An EspG Family Protein and a Two-Helix Minibinder: Seventeen Trials of Sequence Edits

The target is an EspG family protein from Actinomycetes, possibly one domain of it.

Target sequence: MAAAEAPVAHRAMDGRRFLLSGPLDFSAPFTSVVELTIAGREHEFTAGSVGLADELAQALGVTDFDEQLNYQGGALLTARVTSYDAQVQLDEDRLVAAWRGRRYCFVTQLYGASTADLLAVLRTLRIAEHGDGLAVRPDASAGSRIAAPATVIKQVPGLGLLDLAPLTAERARQLPSWRGLRTRAGELFRDTLSDGKPYFVLAAADTWVTVLPLADTVVDRVPDLVDRLRVQSVE

Starting binder sequence: MSPRDSRAAVVIFLAFRKILEIIFENRARRRGGRSRRRRSRFARAFLDFDVSDLIDLLNDYAASQALAAAERR

This is the structural model for those sequences.
Amino acid sequence: MAAAEAPVAHRAMDGRRFLLSGPLDFSAPFTSVVELTIAGREHEFTAGSVGLADELAQALGVTDFDEQLNYQGGALLTARVTSYDAQVQLDEDRLVAAWRGRRYCFVTQLYGASTADLLAVLRTLRIAEHGDGLAVRPDASAGSRIAAPATVIKQVPGLGLLDLAPLTAERARQLPSWRGLRTRAGELFRDTLSDGKPYFVLAAADTWVTVLPLADTVVDRVPDLVDRLRVQSVE
Amino acid sequence: MSPRDSRAAVVIFLAFRKILEIIFENRARRRGGRSRRRRSRFARAFLDFDVSDLIDLLNDYAASQALAAAERR
Repeated sequence: MAAAEAPVAHRAMDGRRFLLSGPLDFSAPFTSVVELTIAGREHEFTAGSVGLADELAQALGVTDFDEQLNYQGGALLTARVTSYDAQVQLDEDRLVAAWRGRRYCFVTQLYGASTADLLAVLRTLRIAEHGDGLAVRPDASAGSRIAAPATVIKQVPGLGLLDLAPLTAERARQLPSWRGLRTRAGELFRDTLSDGKPYFVLAAADTWVTVLPLADTVVDRVPDLVDRLRVQSVE
Repeated sequence: MSPRDSRAAVVIFLAFRKILEIIFENRARRRGGRSRRRRSRFARAFLDFDVSDLIDLLNDYAASQALAAAERR
């Protein structure tokens, strides 16, 4: 969009913001994922717009939530689900939890856990809803911490699906061994999925972007579109 | 509910998460390393889908978004 030079901000669940600008449509909603370590156990939280809670819960097998509590300025919803996990070849008893604020929500799940176990996990976290996203702040004195930097997933029409992550040293080591194309946004790499479909990785100054072209993407034009993209990761 | 019956943002999120896991694991293997990225339990709904199936779901969602945008005009 020609008039949309102001950056769009998306707050990831670890509090980091990703800023996007360029002559592209950034109006689609985003999701964010963060991994936490709490008392030596890893937990995954997924945040998005407030409607995501019901959609993601349904995908996990929840038809109705069993309980609802007021919690840290929002509603905490829980449901117990048992399902077969083909990877471990066992039935798994899960407690699916959603926190729903005014604009955003997150979803998580605990295995073999009671509501009391869930609350023990959540009390180590400060939930913060902002205009640009939903974050959690772990309490290090209670033994909780961010296990990996949070990411953001977003659709951009004409370009594709984007996964945004900070360009950490670990991610930098995962870049291809060959040289990519130099663009004004950074170094752009093209690769293929197992079915031959293309994808791209942009290594910007502080941000790793994975781009998956979709049917509305002219793949040969992706370098030109990326060249006009500006992306930043701000703590 | 089958993933094809849902055209919501969650289908995009879960399908793309699965594709990202495939990408990350393949890059680790090609460099001789082992990926430390944990597989998402939220993406398990797509365990039996191959890459082509996932791309089809993503394109169906993108098409529904384009139609919705056109109707707003």

The structures described here, and every verdict on binding, come from a prediction model; they are plausible estimates, and none has been measured.

Trial 1. The edit is R17Y, in the binder's first helix. Its predicted consequence for complex formation is a loss, so the starting design remains the parent. In the parent, binder R17 lies against target V33 and I153 and forms a salt bridge with target E44. The model does not place the tyrosine variant reliably, so its new contacts cannot be read. A likely reason for the loss is that a rigid aromatic ring fits poorly where a long, flexible chain had lain.

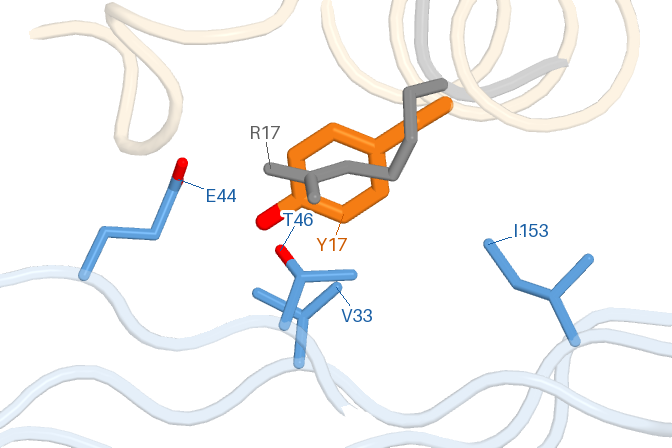
Close-up of R17Y, with the old side chain gray, the new one orange and target residues V33, E44, T46 and I153 blue. Here and below, any dashes link polar atoms that lie close in one sampled model; the text goes by what most predictions agree on, which may be fewer bonds.

Trial 2. Four edits arrive together: R17Y+S40R+F42R+A62T. Within the binding region of the binder, this set is predicted to disfavor binding strongly, and the parent stays. Binder S40, in the loop between the helices, hydrogen-bonds to target E44. F42, in the same loop, covers target E44, L60, V107 and T108, while A62 in the second helix only grazes Q155 and L214. Again the variant has no dependable placement. R17Y alone was already predicted to be worse, but the larger drop cannot be assigned to any one of the added edits. F42R may contribute, since it puts a charge where an aromatic ring had met the apolar L60 and V107.

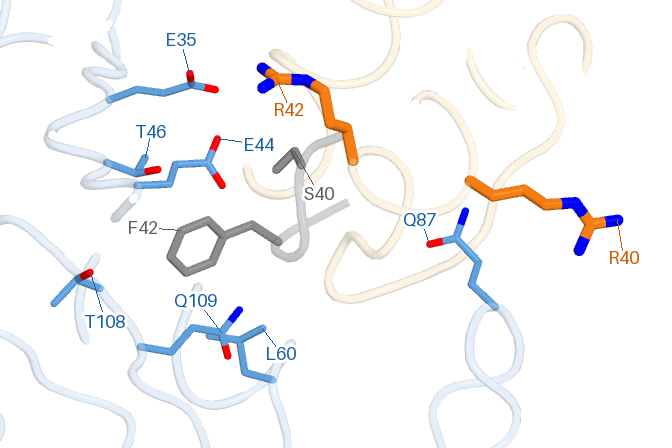
Close-up of F42R and S40R, the variant laid onto the earlier design's pose, with target residues E35, E44, T46, L60, Q87, T108 and Q109.

Trial 3. The edit is R38E, in the loop. The predicted binding call against the target is a loss, and the parent is kept. Binder R38 rests on target E42 and forms a salt bridge with it. The model gives no trustworthy position for the glutamate, but the chemistry is suggestive: the edit replaces a positive charge with a negative one beside an acidic target residue, so attraction probably gives way to repulsion.

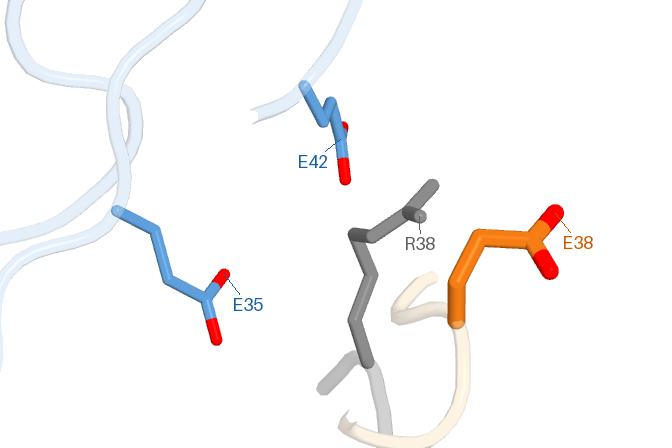
Close-up of R38E, with target residues E35 and E42.

Trial 4. The edit is R27I, toward the end of the first helix. Binding after it is predicted to be far better than that of the parent, and R27I is carried forward. Binder R27 lies against target P176 and Y199 and hydrogen-bonds to Y199. I27 gives up that bond but keeps both packing contacts. Nearby, binder I23 now reaches target T210, F24 reaches W208, and N26 hydrogen-bonds to D191, although a few contacts are lost elsewhere. The gain probably reflects a good match between an apolar side chain and the proline and tyrosine, where the arginine had no acidic partner.

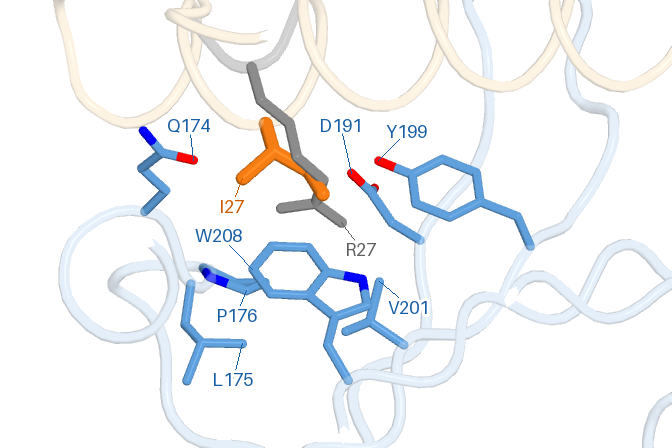
Close-up of R27I, with target residues Q174, L175, P176, D191, Y199, V201 and W208.

Trial 5. The edit is F42L, in the loop. Binding to the target is predicted to be on par with the parent, so the edit is not carried forward. In the new parent, binder F42 touches target L56, V107, T108 and Q109. L42 shifts to E44, T46 and L60. Binder F13 and L14 gain contact with target L56, while the backbones of A9 and V10 lose their hydrogen bonds to E55. Both side chains are apolar, which may be why the exchange costs so little.

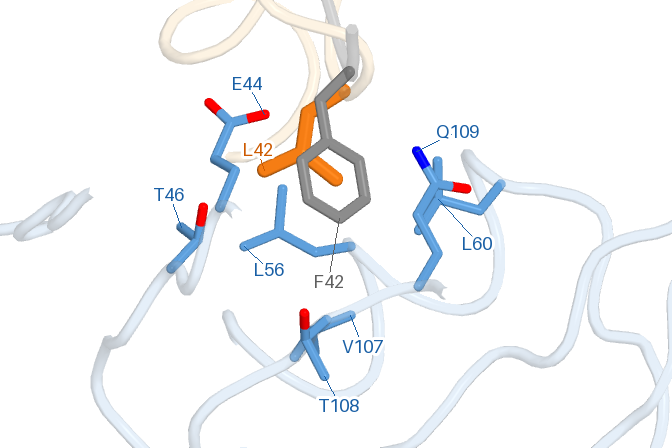
Close-up of F42L, with target residues E44, T46, L56, L60, V107, T108 and Q109.

Trial 6. The edit is Y61L, in the second helix. The predicted result is a gain over the parent, and Y61L is carried forward. Binder Y61 only brushes target Q155, and L61 has no lasting contact with the target at all. Other changes accompany the edit: binder R7 forms a salt bridge with target E55 and L20 meets I153, while the backbones of A9 and V10 lose their hydrogen bonds to E55. The contacts at position 61 do not explain the gain. A better fit within the binder itself is possible, but that is a guess.

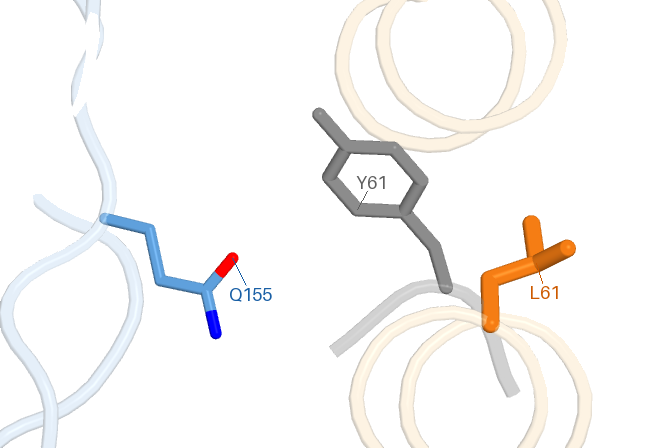
Close-up of Y61L, with target residue Q155.

Trial 7. The edit is V51I, at the start of the second helix. Its predicted consequence for complex formation is no clear difference, and the parent stays. Binder V51 rests on target L193 and D195, and I51 rests on the same two residues. The only other change is that binder F13 gains contact with target L56. The added carbon keeps the side chain apolar and brings no new partner at this position, which fits the flat result.

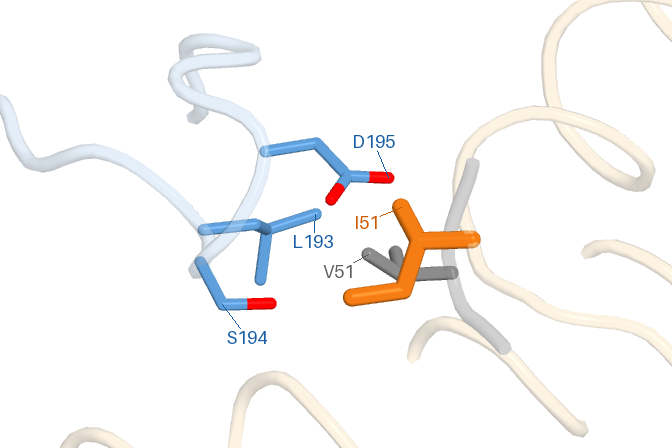
Close-up of V51I, with target residues L193, S194 and D195.

Trial 8. Four edits arrive together: R17M+R31N+A62V+A66R. Within the binding region, the set is predicted to favor binding, and all four are carried forward. Binder M17 keeps the contacts with target V33 and I153 but gives up the salt bridge with E44. N31, in the first helix, hydrogen-bonds to the backbone of L175 and S177 and to the S177 side chain, where R31 had bonded to the backbone of R173 and L175. In the second helix, V62 settles against Q155, and R66 forms a salt bridge with D216, where A66 had no lasting contact. The new charge pair is a plausible contributor, but no variant separates the four edits.

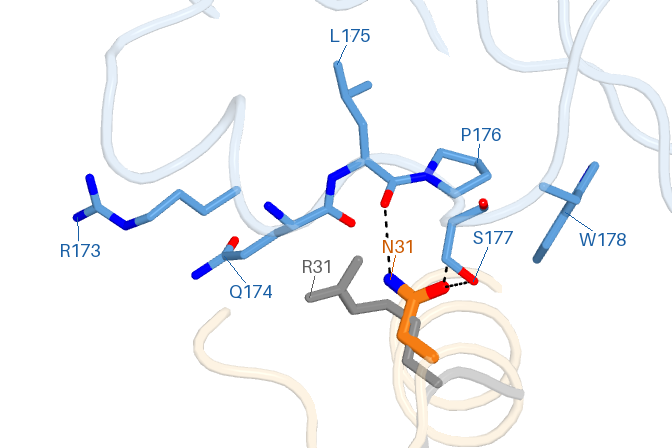
Close-up of R31N, with target residues R173, Q174, L175, P176, S177 and W178.

Trial 9. The edit is R36I, in the loop just after the first helix. The binding call is predicted to be no clear change, so the parent is kept. Binder R36 touches target E170 and Q174 only lightly, whereas I36 lies firmly against E170, R171 and Q174. Against that, binder N26 loses its hydrogen bond to D191, I27 loses P176, and N31 loses its bond to the backbone of L175. The local gain may simply be offset by these losses.

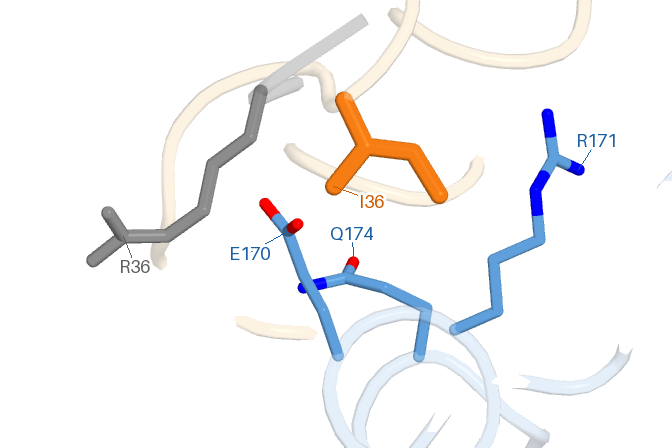
Close-up of R36I, with target residues E170, R171 and Q174.

Trial 10. The edit is L61F, in the second helix. Binding after it is predicted to be worse than that of the parent, which stays. Neither binder L61 nor F61 has a lasting contact with the target. Elsewhere, binder I55 loses target L212 and L14 gains L56. These small shifts do not account for the loss. Together with trial 6, the result suggests that an aromatic ring is unwelcome at position 61, perhaps because of its bulk.

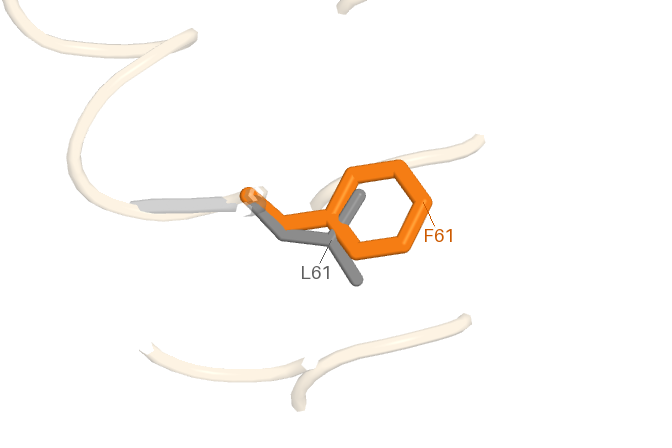
Close-up of L61F, where no target residue is close enough to be drawn.

Trial 11. The edit is I12T, in the first helix. Binding to the target is predicted to be at parity with the parent, and the edit is not carried forward. Binder I12 rests on target L161, and T12 still does. Binder F42 loses V107 and V62 loses Q155. Threonine is more polar than isoleucine but similar in shape, which may be why the one direct contact survives.

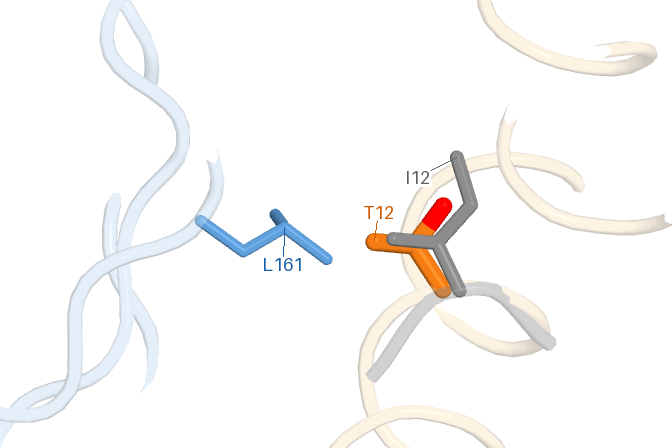
Close-up of I12T, with target residue L161.

Trial 12. The edit is F42L, now tested in the newer parent. Its predicted consequence is again no clear difference, and the parent stays. Here binder F42 covers target E44, T46, L60 and V107, while L42 keeps only L60. The backbone of binder R41 also loses its hydrogen bond to E44, and M1 gains contact with P29. The contacts alone would suggest a cost that the prediction does not show.

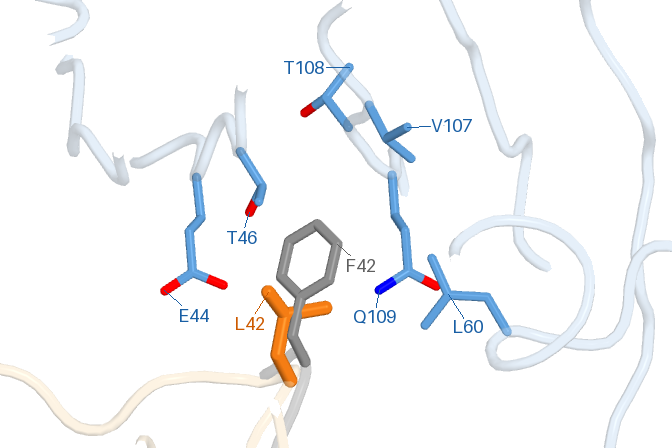
Close-up of F42L in the newer parent, with target residues E44, T46, L60, V107, T108 and Q109.

Trial 13. Four edits arrive together: R7Q+F13R+F16M+R41D. Within the binding region, they are predicted to disfavor binding, and the parent is kept. Binder Q7 loses the salt bridge with target E55. R13 hydrogen-bonds to T31 and T151 but no longer touches T46. M16 keeps I153, L161 and L212 but loses L162 and D163. D41 loses the backbone hydrogen bond to E44. No single edit can be blamed, though swapping positive charges for neutral or negative ones near target glutamates probably does not help.

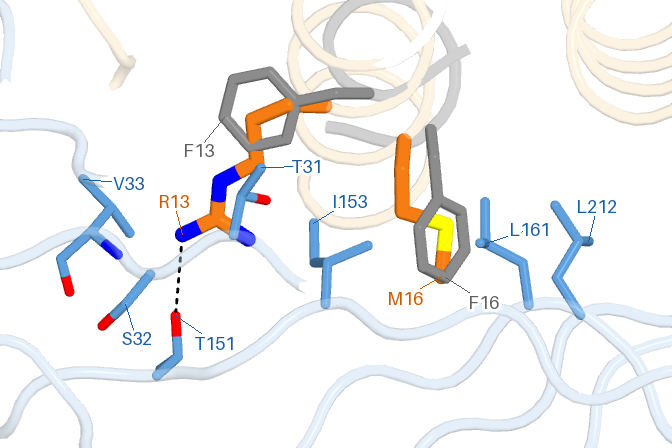
Close-up of F13R and F16M, with target residues T31, S32, V33, T151, I153, L161 and L212.

Trial 14. The edit is L14F, in the first helix. The predicted binding call is no clear change, and the parent stays. Binder L14 makes only slight contact with target A59, while F14 settles against L56. Meanwhile binder R7 loses its salt bridge with E55, and F13 loses V33. The larger side chain finds a partner, but the contacts lost nearby may cancel the benefit.

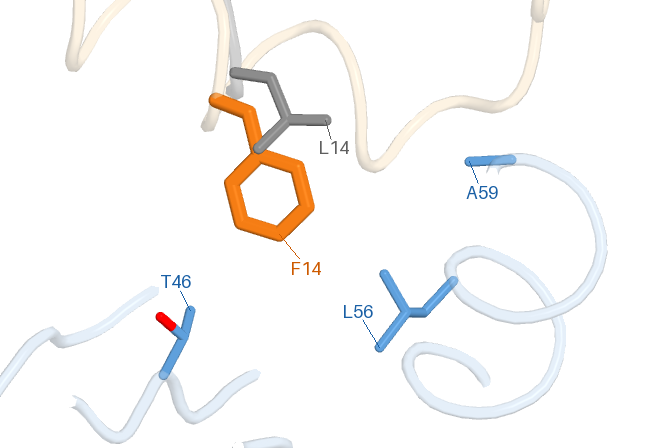
Close-up of L14F, with target residues T46, L56 and A59.

Trial 15. Four edits arrive together: M17F+L20Q+R37Y+F42M. Binding after them is predicted to be worse than that of the parent, which is kept. Binder F17 touches target E44 and I153 only weakly and loses V33. Q20 hydrogen-bonds to D163 and T210 but no longer reaches I153. Y37 grazes Q174, and M42 rests on T46, L56 and L60. The edits are not separated, but a polar side chain at position 20 probably suits I153 less well than leucine does.

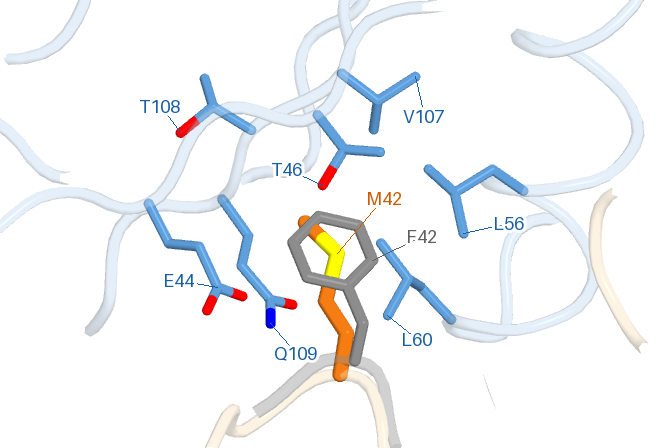
Close-up of F42M, with target residues E44, T46, L56, L60, V107, T108 and Q109.

Trial 16. Four edits arrive together: F13W+F24M+I27V+R39F. The predicted result is a loss relative to the parent, which stays. Binder W13 keeps target T31 and T46 and gains V107, but loses V33 and I153. M24 still rests on W208. V27 keeps Y199 but loses P176, as might be expected of a shorter side chain. F39, like R39, has no lasting target contact. Which edit matters most remains open.

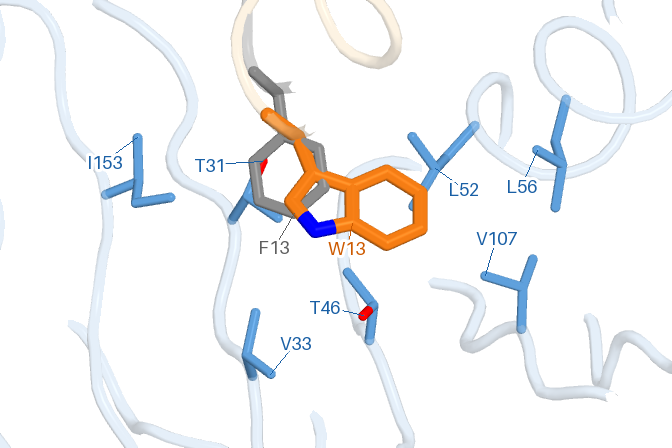
Close-up of F13W, with target residues T31, V33, T46, L52, L56, V107 and I153.

Trial 17. The edit is V51I, now tested in the newer parent. Its predicted influence on binding is neutral, and it is not carried forward. As before, binder I51 touches the same target residues as V51, L193 and D195. Binder I55 loses L212, and L58 exchanges places with V62 at L214. Two apolar side chains of similar size appear interchangeable here.

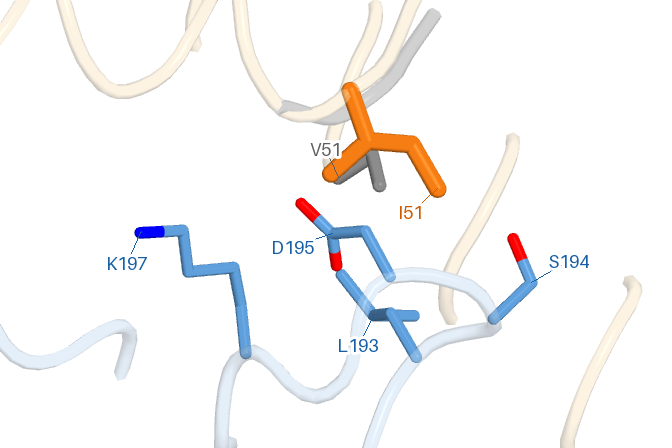
Close-up of V51I in the newer parent, with target residues L193, S194, D195 and K197.

The overall best is the design from trial 8, which carries R17M, R27I, R31N, Y61L, A62V and A66R. It is predicted to bind far better than the starting design.

Final binder sequence: MSPRDSRAAVVIFLAFMKILEIIFENIARRNGGRSRRRRSRFARAFLDFDVSDLIDLLNDLVASQRLAAAERR

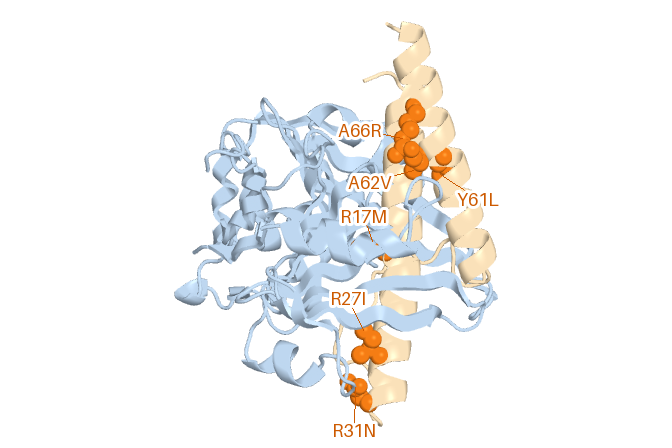
The whole final complex, with the target pale blue, the binder pale orange and the side chains that differ from the start shown as orange spheres.

What this target wants from a binder, as far as the predictions go, is an apolar first helix. Binder F13, F16 and L20 meet target residues including V33, I153, L161 and T210, and every set that altered them was predicted to be worse, though always alongside other edits. Position 27 has the clearest lesson: isoleucine is strongly favored over arginine against P176 and Y199. Position 17 accepts methionine within a favorable set, while tyrosine alone, and phenylalanine in a mixed set, go with losses.

The loop calls for positive charge facing the target's acidic residues. Arginine at 38 is favored over glutamate beside E42. Position 42 takes phenylalanine or leucine about equally; arginine and methionine there appear only in unfavorable sets.

In the second helix, valine and isoleucine serve equally at 51 against L193 and D195, and leucine at 61 is favored over either aromatic tried, for reasons the contacts do not show. Arginine at 66, paired with D216, and asparagine at 31, bonded around L175 and S177, belong to a favorable set but remain untested alone. The predictions favor avoiding acidic side chains opposite the target's glutamates and aromatic rings at 17 and 61.